Tuning a nanobody against a DUF5130 family protein

The site on this DUF5130 family protein from Actinomycetes poses a mixed chemical problem. Its largely helical surface sets leucines beside aspartates, arginines and neutral polar side chains, so a binder has to cover greasy patches without stranding the polar groups next to them. All structures and outcomes here are model predictions, and experiments could show something different.

Target: MRSAPRHRRLQEAELMAPGSDFSRAQRLELQRSIDLGRQICGLGFGVFIGELPAGRESAEAAHARLADPAGAVLIAADPSARTIEIVTGTHAMRVLDDRSCELAVLAMKSSFEAGDLVGGVRDAVNLLAQRARAPRVMHQDEPA

Starting nanobody: EVQLVESGGGLVQAGGSLRLSCVASGINVSTRVMAWYRQPPGNERDWVATILLSITLYADSVKGRFTVSRDNAKNTLYLQMNSLEPEDTATYYCWDARNGIWGQGTLVTVSS

Structure prediction before any mutation:
């Protein structure tokens, strides 16, 4: 039984919001959205809110630090740059297409413009999780 | 309690038009991401259209034929469907992203 948890290894957090002034209640709501998304569809969800100095490349680096990147979706937002990136791992992209990610970005932009970052993340997670739970069959096979 | 109630479905001949309604309660459609999905017989649920404020997006299969809109005073979402084809036959569902809530659906059947 030598495997008492040796330490809580400093894990890549599912919710990363450095420099943000979210209240404890807001952080709990964000974590609840992450947990629910996994329950709905089995994919991991990560949320990063903070500076993305290299844009998508920064978001990809944050995605790579998630516990199971292949089965994970990172939702990353840089409020200062007004940018949103959604990064899907290799398994996740089989059930989430570009259109699903576009819808999620649209939902987040609208809520963020209204000052509701938590609601925007909740919208995005629900949109993506519902699509992943019952995915459209990838066509597409050219029938002839 | 959030509820979405779709109506307006029915039988229509190819080339015809229908307008679907989704009356919402417990939420305010004017500020929400709302969408229409459809489930053809024997198939999975398929995205049709999304509306958020003045922004609309459509699936390629319906672009130019379907228009999503809303009447904020009636707290109602609409889907205007023109130039209907047999492939549009499905149960159509209204959806609220914030709460993950679906309506009960309204059946549209397009015959030749």
């Amino acid at each position: 039984m030598r495997s008492a948890p040796r330490h809580r290894r400093l894990q890549e957090a599912e919710l990363m919001a450095p420099g943000s002034d979210f209240s404890r209640a807001q952080r709990l709501e964000l974590q609840r959205s992450i947990d629910l998304g996994r329950q709905i569809c089995g994919l991991g969800f990560g949320v990063f809110i903070g500076e993305l100095p290299a844009g998508r490349e920064s978001a990809e680096a944050a995605h790579a630090r998630l516990a199971d990147p292949a089965g994970a979706v990172l939702i990353a937002a840089d409020p200062s740059a007004r940018t949103i990136e959604i990064v899907t791992g290799t398994h996740a992209m089989r059930v989430l297409d570009d259109r699903s990610c576009e819808l999620a970005v649209l939902a987040m932009k609208s809520s963020f413009e209204a000052g509701d970052l938590v609601g925007g993340v909740r919208d995005a997670v629900n949109l993506l999780a519902q699509r992943a739970r019952a995915p459209r069959v990838m066509h597409q096979d050219e029938p002839a | 309690e959030v509820q979405l109630v779709e109506s307006g479905g029915g039988l229509v001949q190819a080339g015809g038009s229908l307008r679907l309604s989704c009356v919402a309660s417990g939420i305010n459609v004017s500020t929400r991401v709302m969408a229409w999905y459809r489930q053809p017989p024997g198939n999975e649920r398929d995205w049709v259209a999304t509306i958020l404020l003045s922004i609309t997006l459509y699936a390629d299969s319906v672009k130019g034929r379907f228009t999503v809109s809303r009447d904020n005073a009636k707290n109602t979402l609409y889907l205007q469907m023109n130039s209907l084809e047999p492939e549009d036959t499905a149960t159509y569902y209204c959806w609220d992203a914030r709460n993950g809530i679906w309506g009960q659906g309204t059946l549209v059947t397009v015959s030749s």

Numbering is sequential along each chain and follows no antibody scheme. In the starting design, the first lead, CDR2 lies against target Leu103, Leu106 and Ala107, while CDR3 reaches from target Ser111 to Gln130. Every mutation is in the binder and is made on the current lead.

The first variant combines L52Y and N99V. Leu52 rests against target Leu106, Ala107 and Ser110, while Asn99 only grazes target Arg122 and Asn126. The variant looks like a far worse binder than the lead in the prediction, with no reliable bound position. Tyrosine may be too bulky here, though the two mutations cannot be separated.

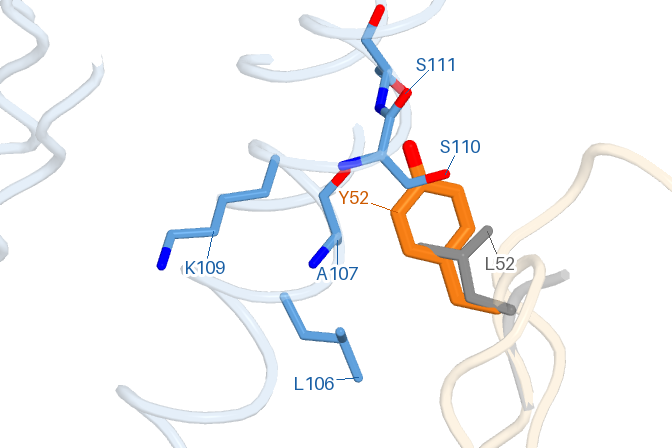
L52Y overlaid on the earlier pose near target Leu106, Ala107 and Ser110, with the old side chain gray, the new one orange and target residues blue. Throughout, dashed lines are the polar contacts of just the one model drawn; the description keeps to bonds found in a majority of the models.

Next come L57F, Y58K and R98Q. Leu57 touches target Leu103, and Tyr58 has no steady partner. Arg98 forms salt bridges with target Asp116 and Asp123, hydrogen bonds to target Ser111 and the Gly119 backbone, and lies along target Arg122. Predicted affinity falls far below the lead's, and the placement becomes uncertain. Glutamine's shorter reach and lack of charge could contribute.

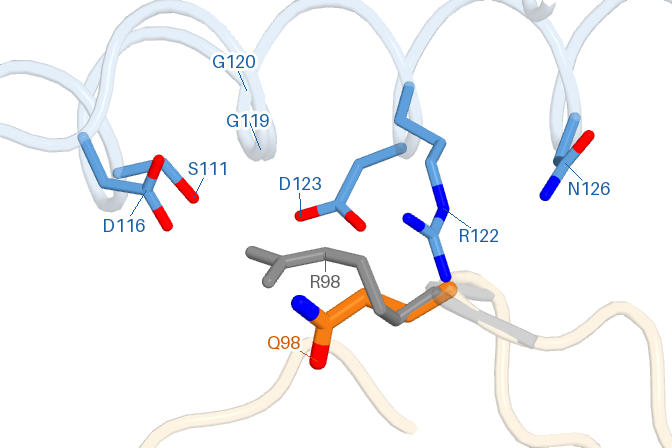
R98Q overlaid near target Ser111, Asp116 and Asp123.

R98H changes that same arginine alone. The computed result is essentially no change from the lead, which is kept. Histidine stays against target Gly119, Arg122 and Asp123 and hydrogen bonds to the latter two. The salt bridges go, as does binder Val33's contact with target Ala107. Apparently other polar contacts can stand in for the charge pairing.

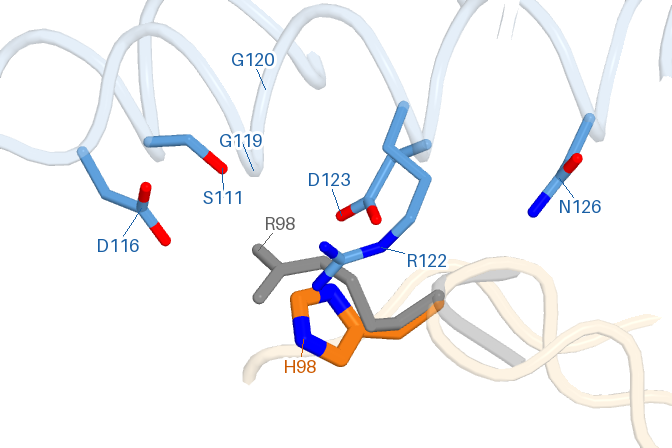
R98H beside target Gly119, Arg122 and Asp123.

A59D and W95T alter an alanine with no steady contact and a tryptophan lying across target Asn126, Leu127 and Gln130. This looks like a much weaker predicted binder than the lead, and no dependable complex emerges. Threonine probably cannot cover the surface that the broad indole ring does, although Asp59 may share the blame.

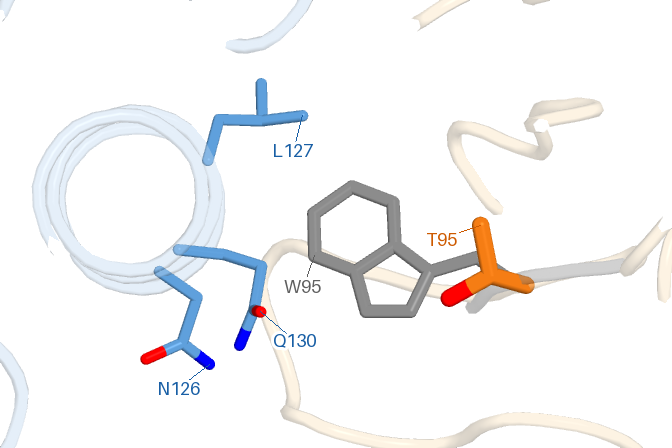
W95T overlaid near target Asn126, Leu127 and Gln130.

L53F, L57R and R98M replace a leucine that brushes target Ser110, the leucine on target Leu103, and the aspartate-binding arginine. Modelled affinity stands far below the lead's. The binding geometry is unresolved, but methionine could not reproduce the side-chain hydrogen bonds of arginine or histidine.

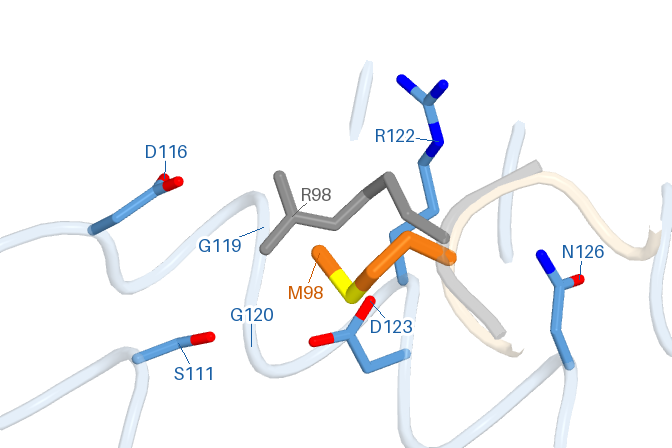
R98M overlaid near target Asp116, Arg122 and Asp123.

Another variant carries T50E, Y58F and A97D. Thr50 meets target Leu103, Tyr58 makes no lasting contact, and Ala97 hydrogen bonds through its backbone to target Asn126. The prediction is a large regression from the lead, without a trustworthy pose. Plausibly, one new carboxylate is poorly solvated against the target leucine, or the other is repelled by target Asp123.

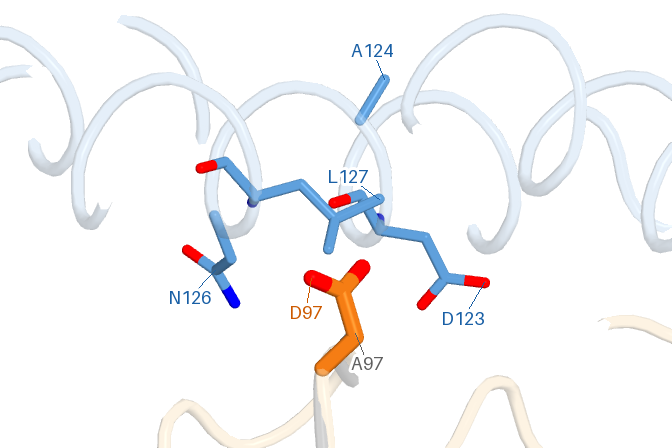
A97D overlaid near target Asp123 and Asn126.

L53T, L57F and R98P revisit the residues facing target Ser110, Leu103 and the aspartate pair, respectively. The variant looks far worse than the lead in predicted binding and cannot be placed with confidence. Proline removes the polar side chain and could also distort CDR3, though its effect is not isolated.

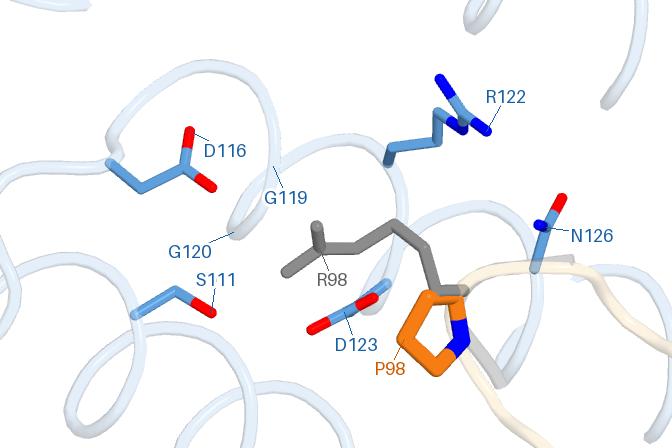
R98P overlaid near target Asp116, Arg122 and Asp123.

L52V and L57G shorten two leucines, the first touching target Leu106, Ala107 and Ser110, the second target Leu103. Computed affinity stands far above the lead's, and this variant becomes the current lead. Val52 keeps target Leu106 and Ala107, binder Leu53 takes over Ser110, and Gly57 hardly reaches Leu103. Less bulk may let CDR2 settle better against the helix, but the contacts alone do not explain so large a gain.

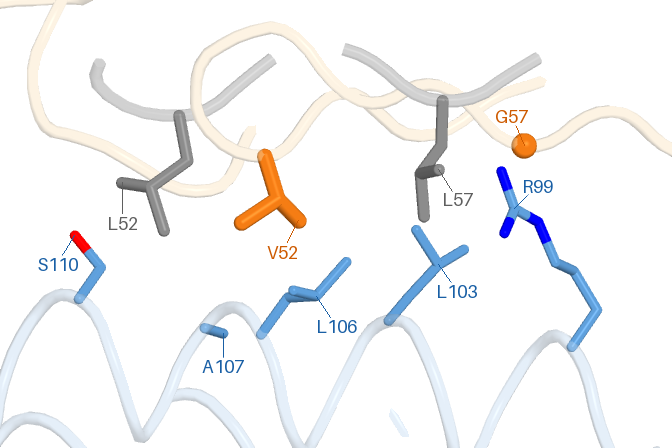
L52V and L57G beside target Leu103, Leu106, Ala107 and Ser110.

W95G, on its own, removes the ring covering target Asn126, Leu127 and Gln130. The modelled result is a severe step back from the current lead, with no credible complex. As a single mutation, it is the clearest evidence that Trp95 matters, probably through the surface it buries, although glycine may also loosen the loop.

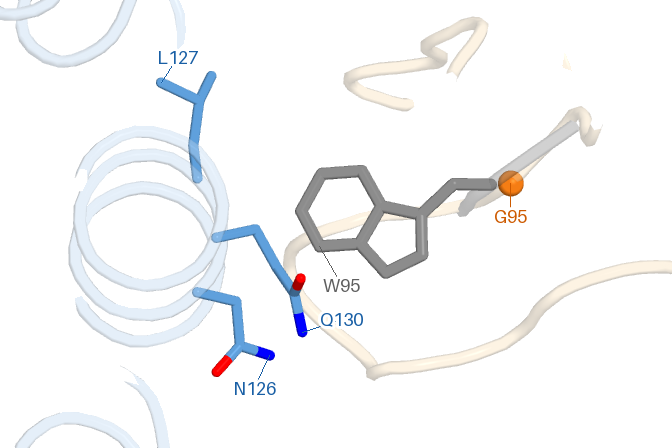
W95G overlaid near target Asn126, Leu127 and Gln130.

V33I, L53I and R98G come together. Val33 contacts target Ala107 and Asp123, Leu53 contacts target Ser110, and Arg98 still bridges the aspartates. The variant looks like a far poorer predicted binder than the lead, and its orientation is uncertain. Emptying the arginine's site is a likely cause, though either isoleucine might also fit badly.

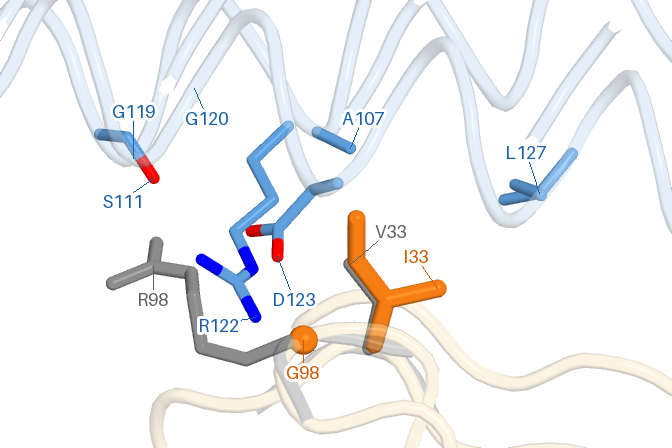
R98G and V33I overlaid near target Ala107, Ser111 and Asp123.

I55V trims one carbon from a side chain touching target Leu106. Predicted affinity rises above the lead's, so the mutation is carried forward. Val55 now meets both target Leu103 and Leu106, binder Leu53 gains target Leu106, and binder Val33 gains target Leu127. A smaller residue yielding broader contact suggests that the surrounding surface seats more closely.

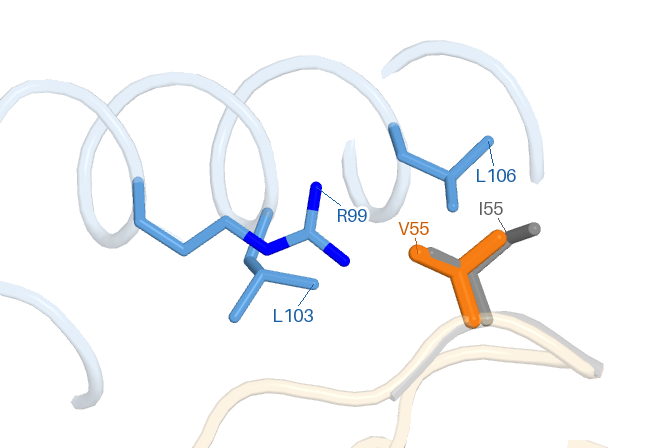
I55V beside target Arg99, Leu103 and Leu106.

R32A, G57D and G100Y follow. Arg32 has no steady partner, Gly57 skims target Arg99 and Leu103, and Gly100 skims target Asn126. The prediction is an improvement on the current lead, and all three mutations are kept. Tyr100 reaches target Leu36, Ile40, Asn126 and Gln130, hydrogen bonding to the last. Asp57 lies against target Arg99, a compatible charge although no salt bridge is seen, and Ala32 remains without a contact. The tyrosine's ring and hydroxyl suit that mixed patch and may explain the gain, but no variant isolates it.

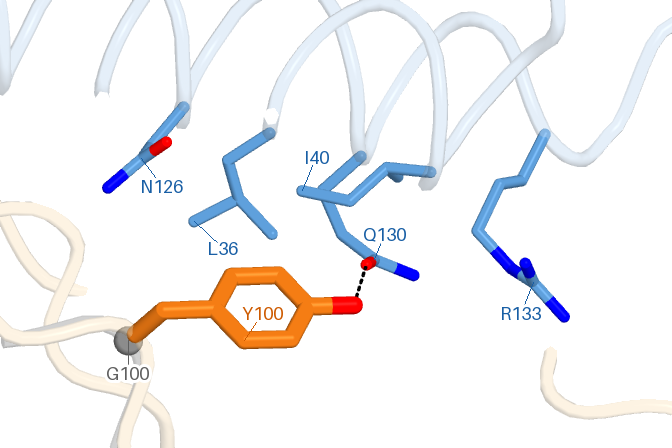
G100Y beside target Leu36, Ile40, Asn126 and Gln130.

D57F and R98L put hydrophobic side chains where the binder meets target Arg99 and the aspartate pair. Expected affinity stands far below the new lead's. No convincing pose appears, perhaps because charged target groups lose polar partners in both places.

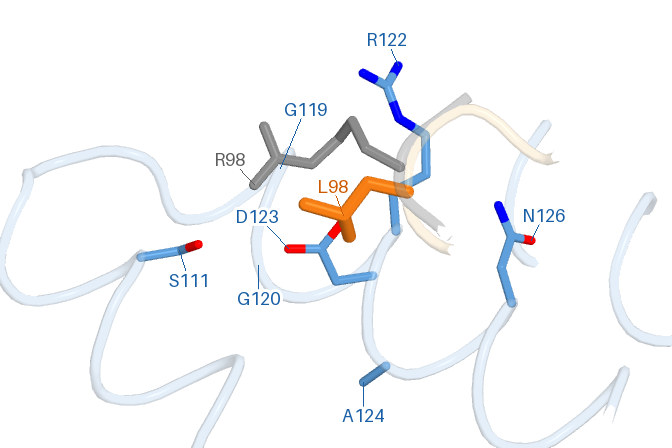
R98L overlaid near target Ser111, Arg122 and Asp123.

W95F and R98Q change the ring over target Leu127 and its neighbours, and the arginine between target Asp116 and Asp123. This looks like a much worse binder than the lead in the model, with no settled placement. Both substitutions may cost contact, so whether phenylalanine alone would serve remains open.

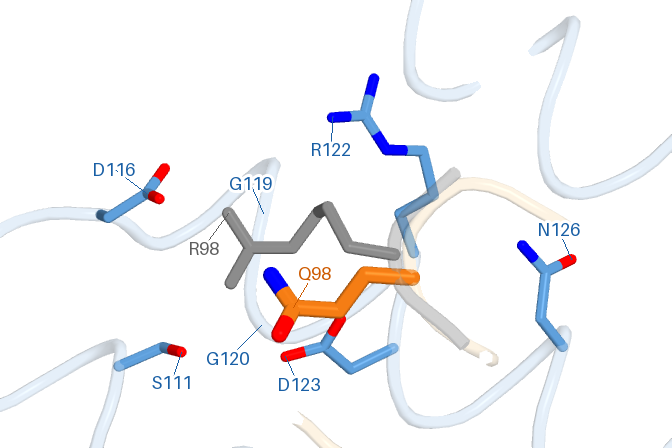
R98Q overlaid near target Asp116, Gly119 and Asp123.

L53Y and R98K replace the leucine on target Leu106 and Ser110 and swap the aspartate-binding arginine for another cation. The computed result is a regression from the lead. Tyr53 retains only Ser110, while Lys98 loses the salt bridges and hydrogen bonds and remains beside the like-charged target Arg122. Binder Val33 also loses target Asp123, and binder Val55 loses target Leu103. Positive charge alone seems insufficient at 98, though the tyrosine may contribute to the loss.

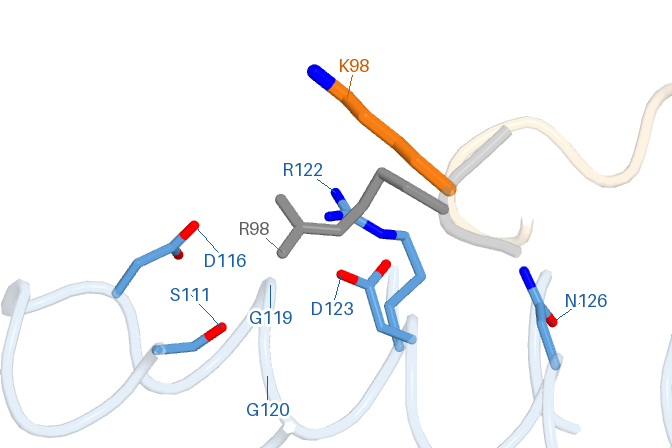
R98K beside target Asp116, Arg122 and Asp123.

V52Y, V55D and R98Y alter both valines on target Leu103 and Leu106, along with the arginine at the aspartates. Predicted affinity lies far below the lead's, and the complex is poorly defined. Crowding by either tyrosine, or a carboxylate pressed against leucines, could be responsible.

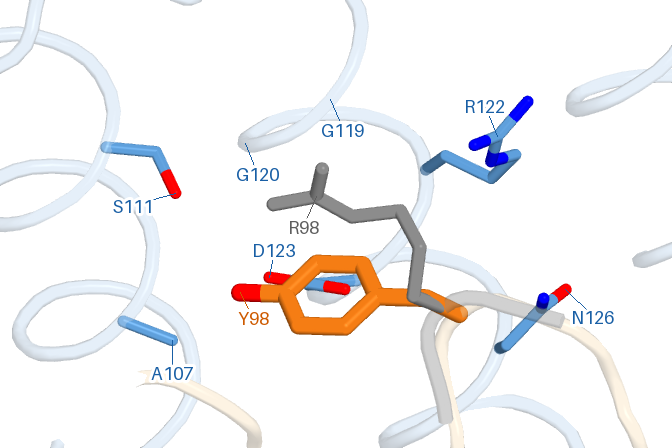
R98Y overlaid near target Ser111, Arg122 and Asp123.

The best design overall carries R32A, L52V, I55V, L57D (by way of glycine) and G100Y. It is predicted to bind far better than the start, with a confidently modelled interface.

Final nanobody: EVQLVESGGGLVQAGGSLRLSCVASGINVSTAVMAWYRQPPGNERDWVATIVLSVTDYADSVKGRFTVSRDNAKNTLYLQMNSLEPEDTATYYCWDARNYIWGQGTLVTVSS

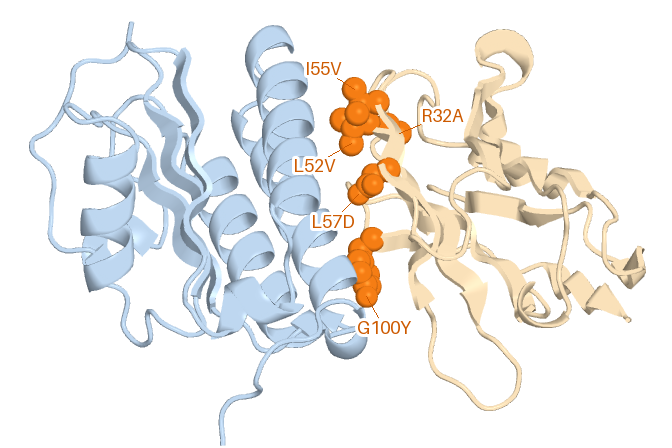
The whole final complex, with the target pale blue, the binder pale orange and side chains that differ from the start as orange spheres.

For this target, the predictions favor compact hydrophobic residues at binder positions 52 and 55, with Leu53 alongside, over target Leu103, Leu106 and Ala107. Glycine or aspartate is accommodated at 57, near target Arg99. In CDR3 they favor tryptophan at 95 over target Leu127 and, less certainly, tyrosine at 100 reaching toward target Leu36 and Ile40. Position 98 appears to need a side chain that hydrogen bonds around target Asp123, with arginine and histidine faring about equally in the starting background.

The clearest thing to avoid is stripping away Trp95. The predictions also disfavor variants with tyrosine at 52, phenylalanine or arginine at 57, acids at 50, 55 or 97, or the other replacements tried at 98, though each of those warnings rests on mutations made in combination.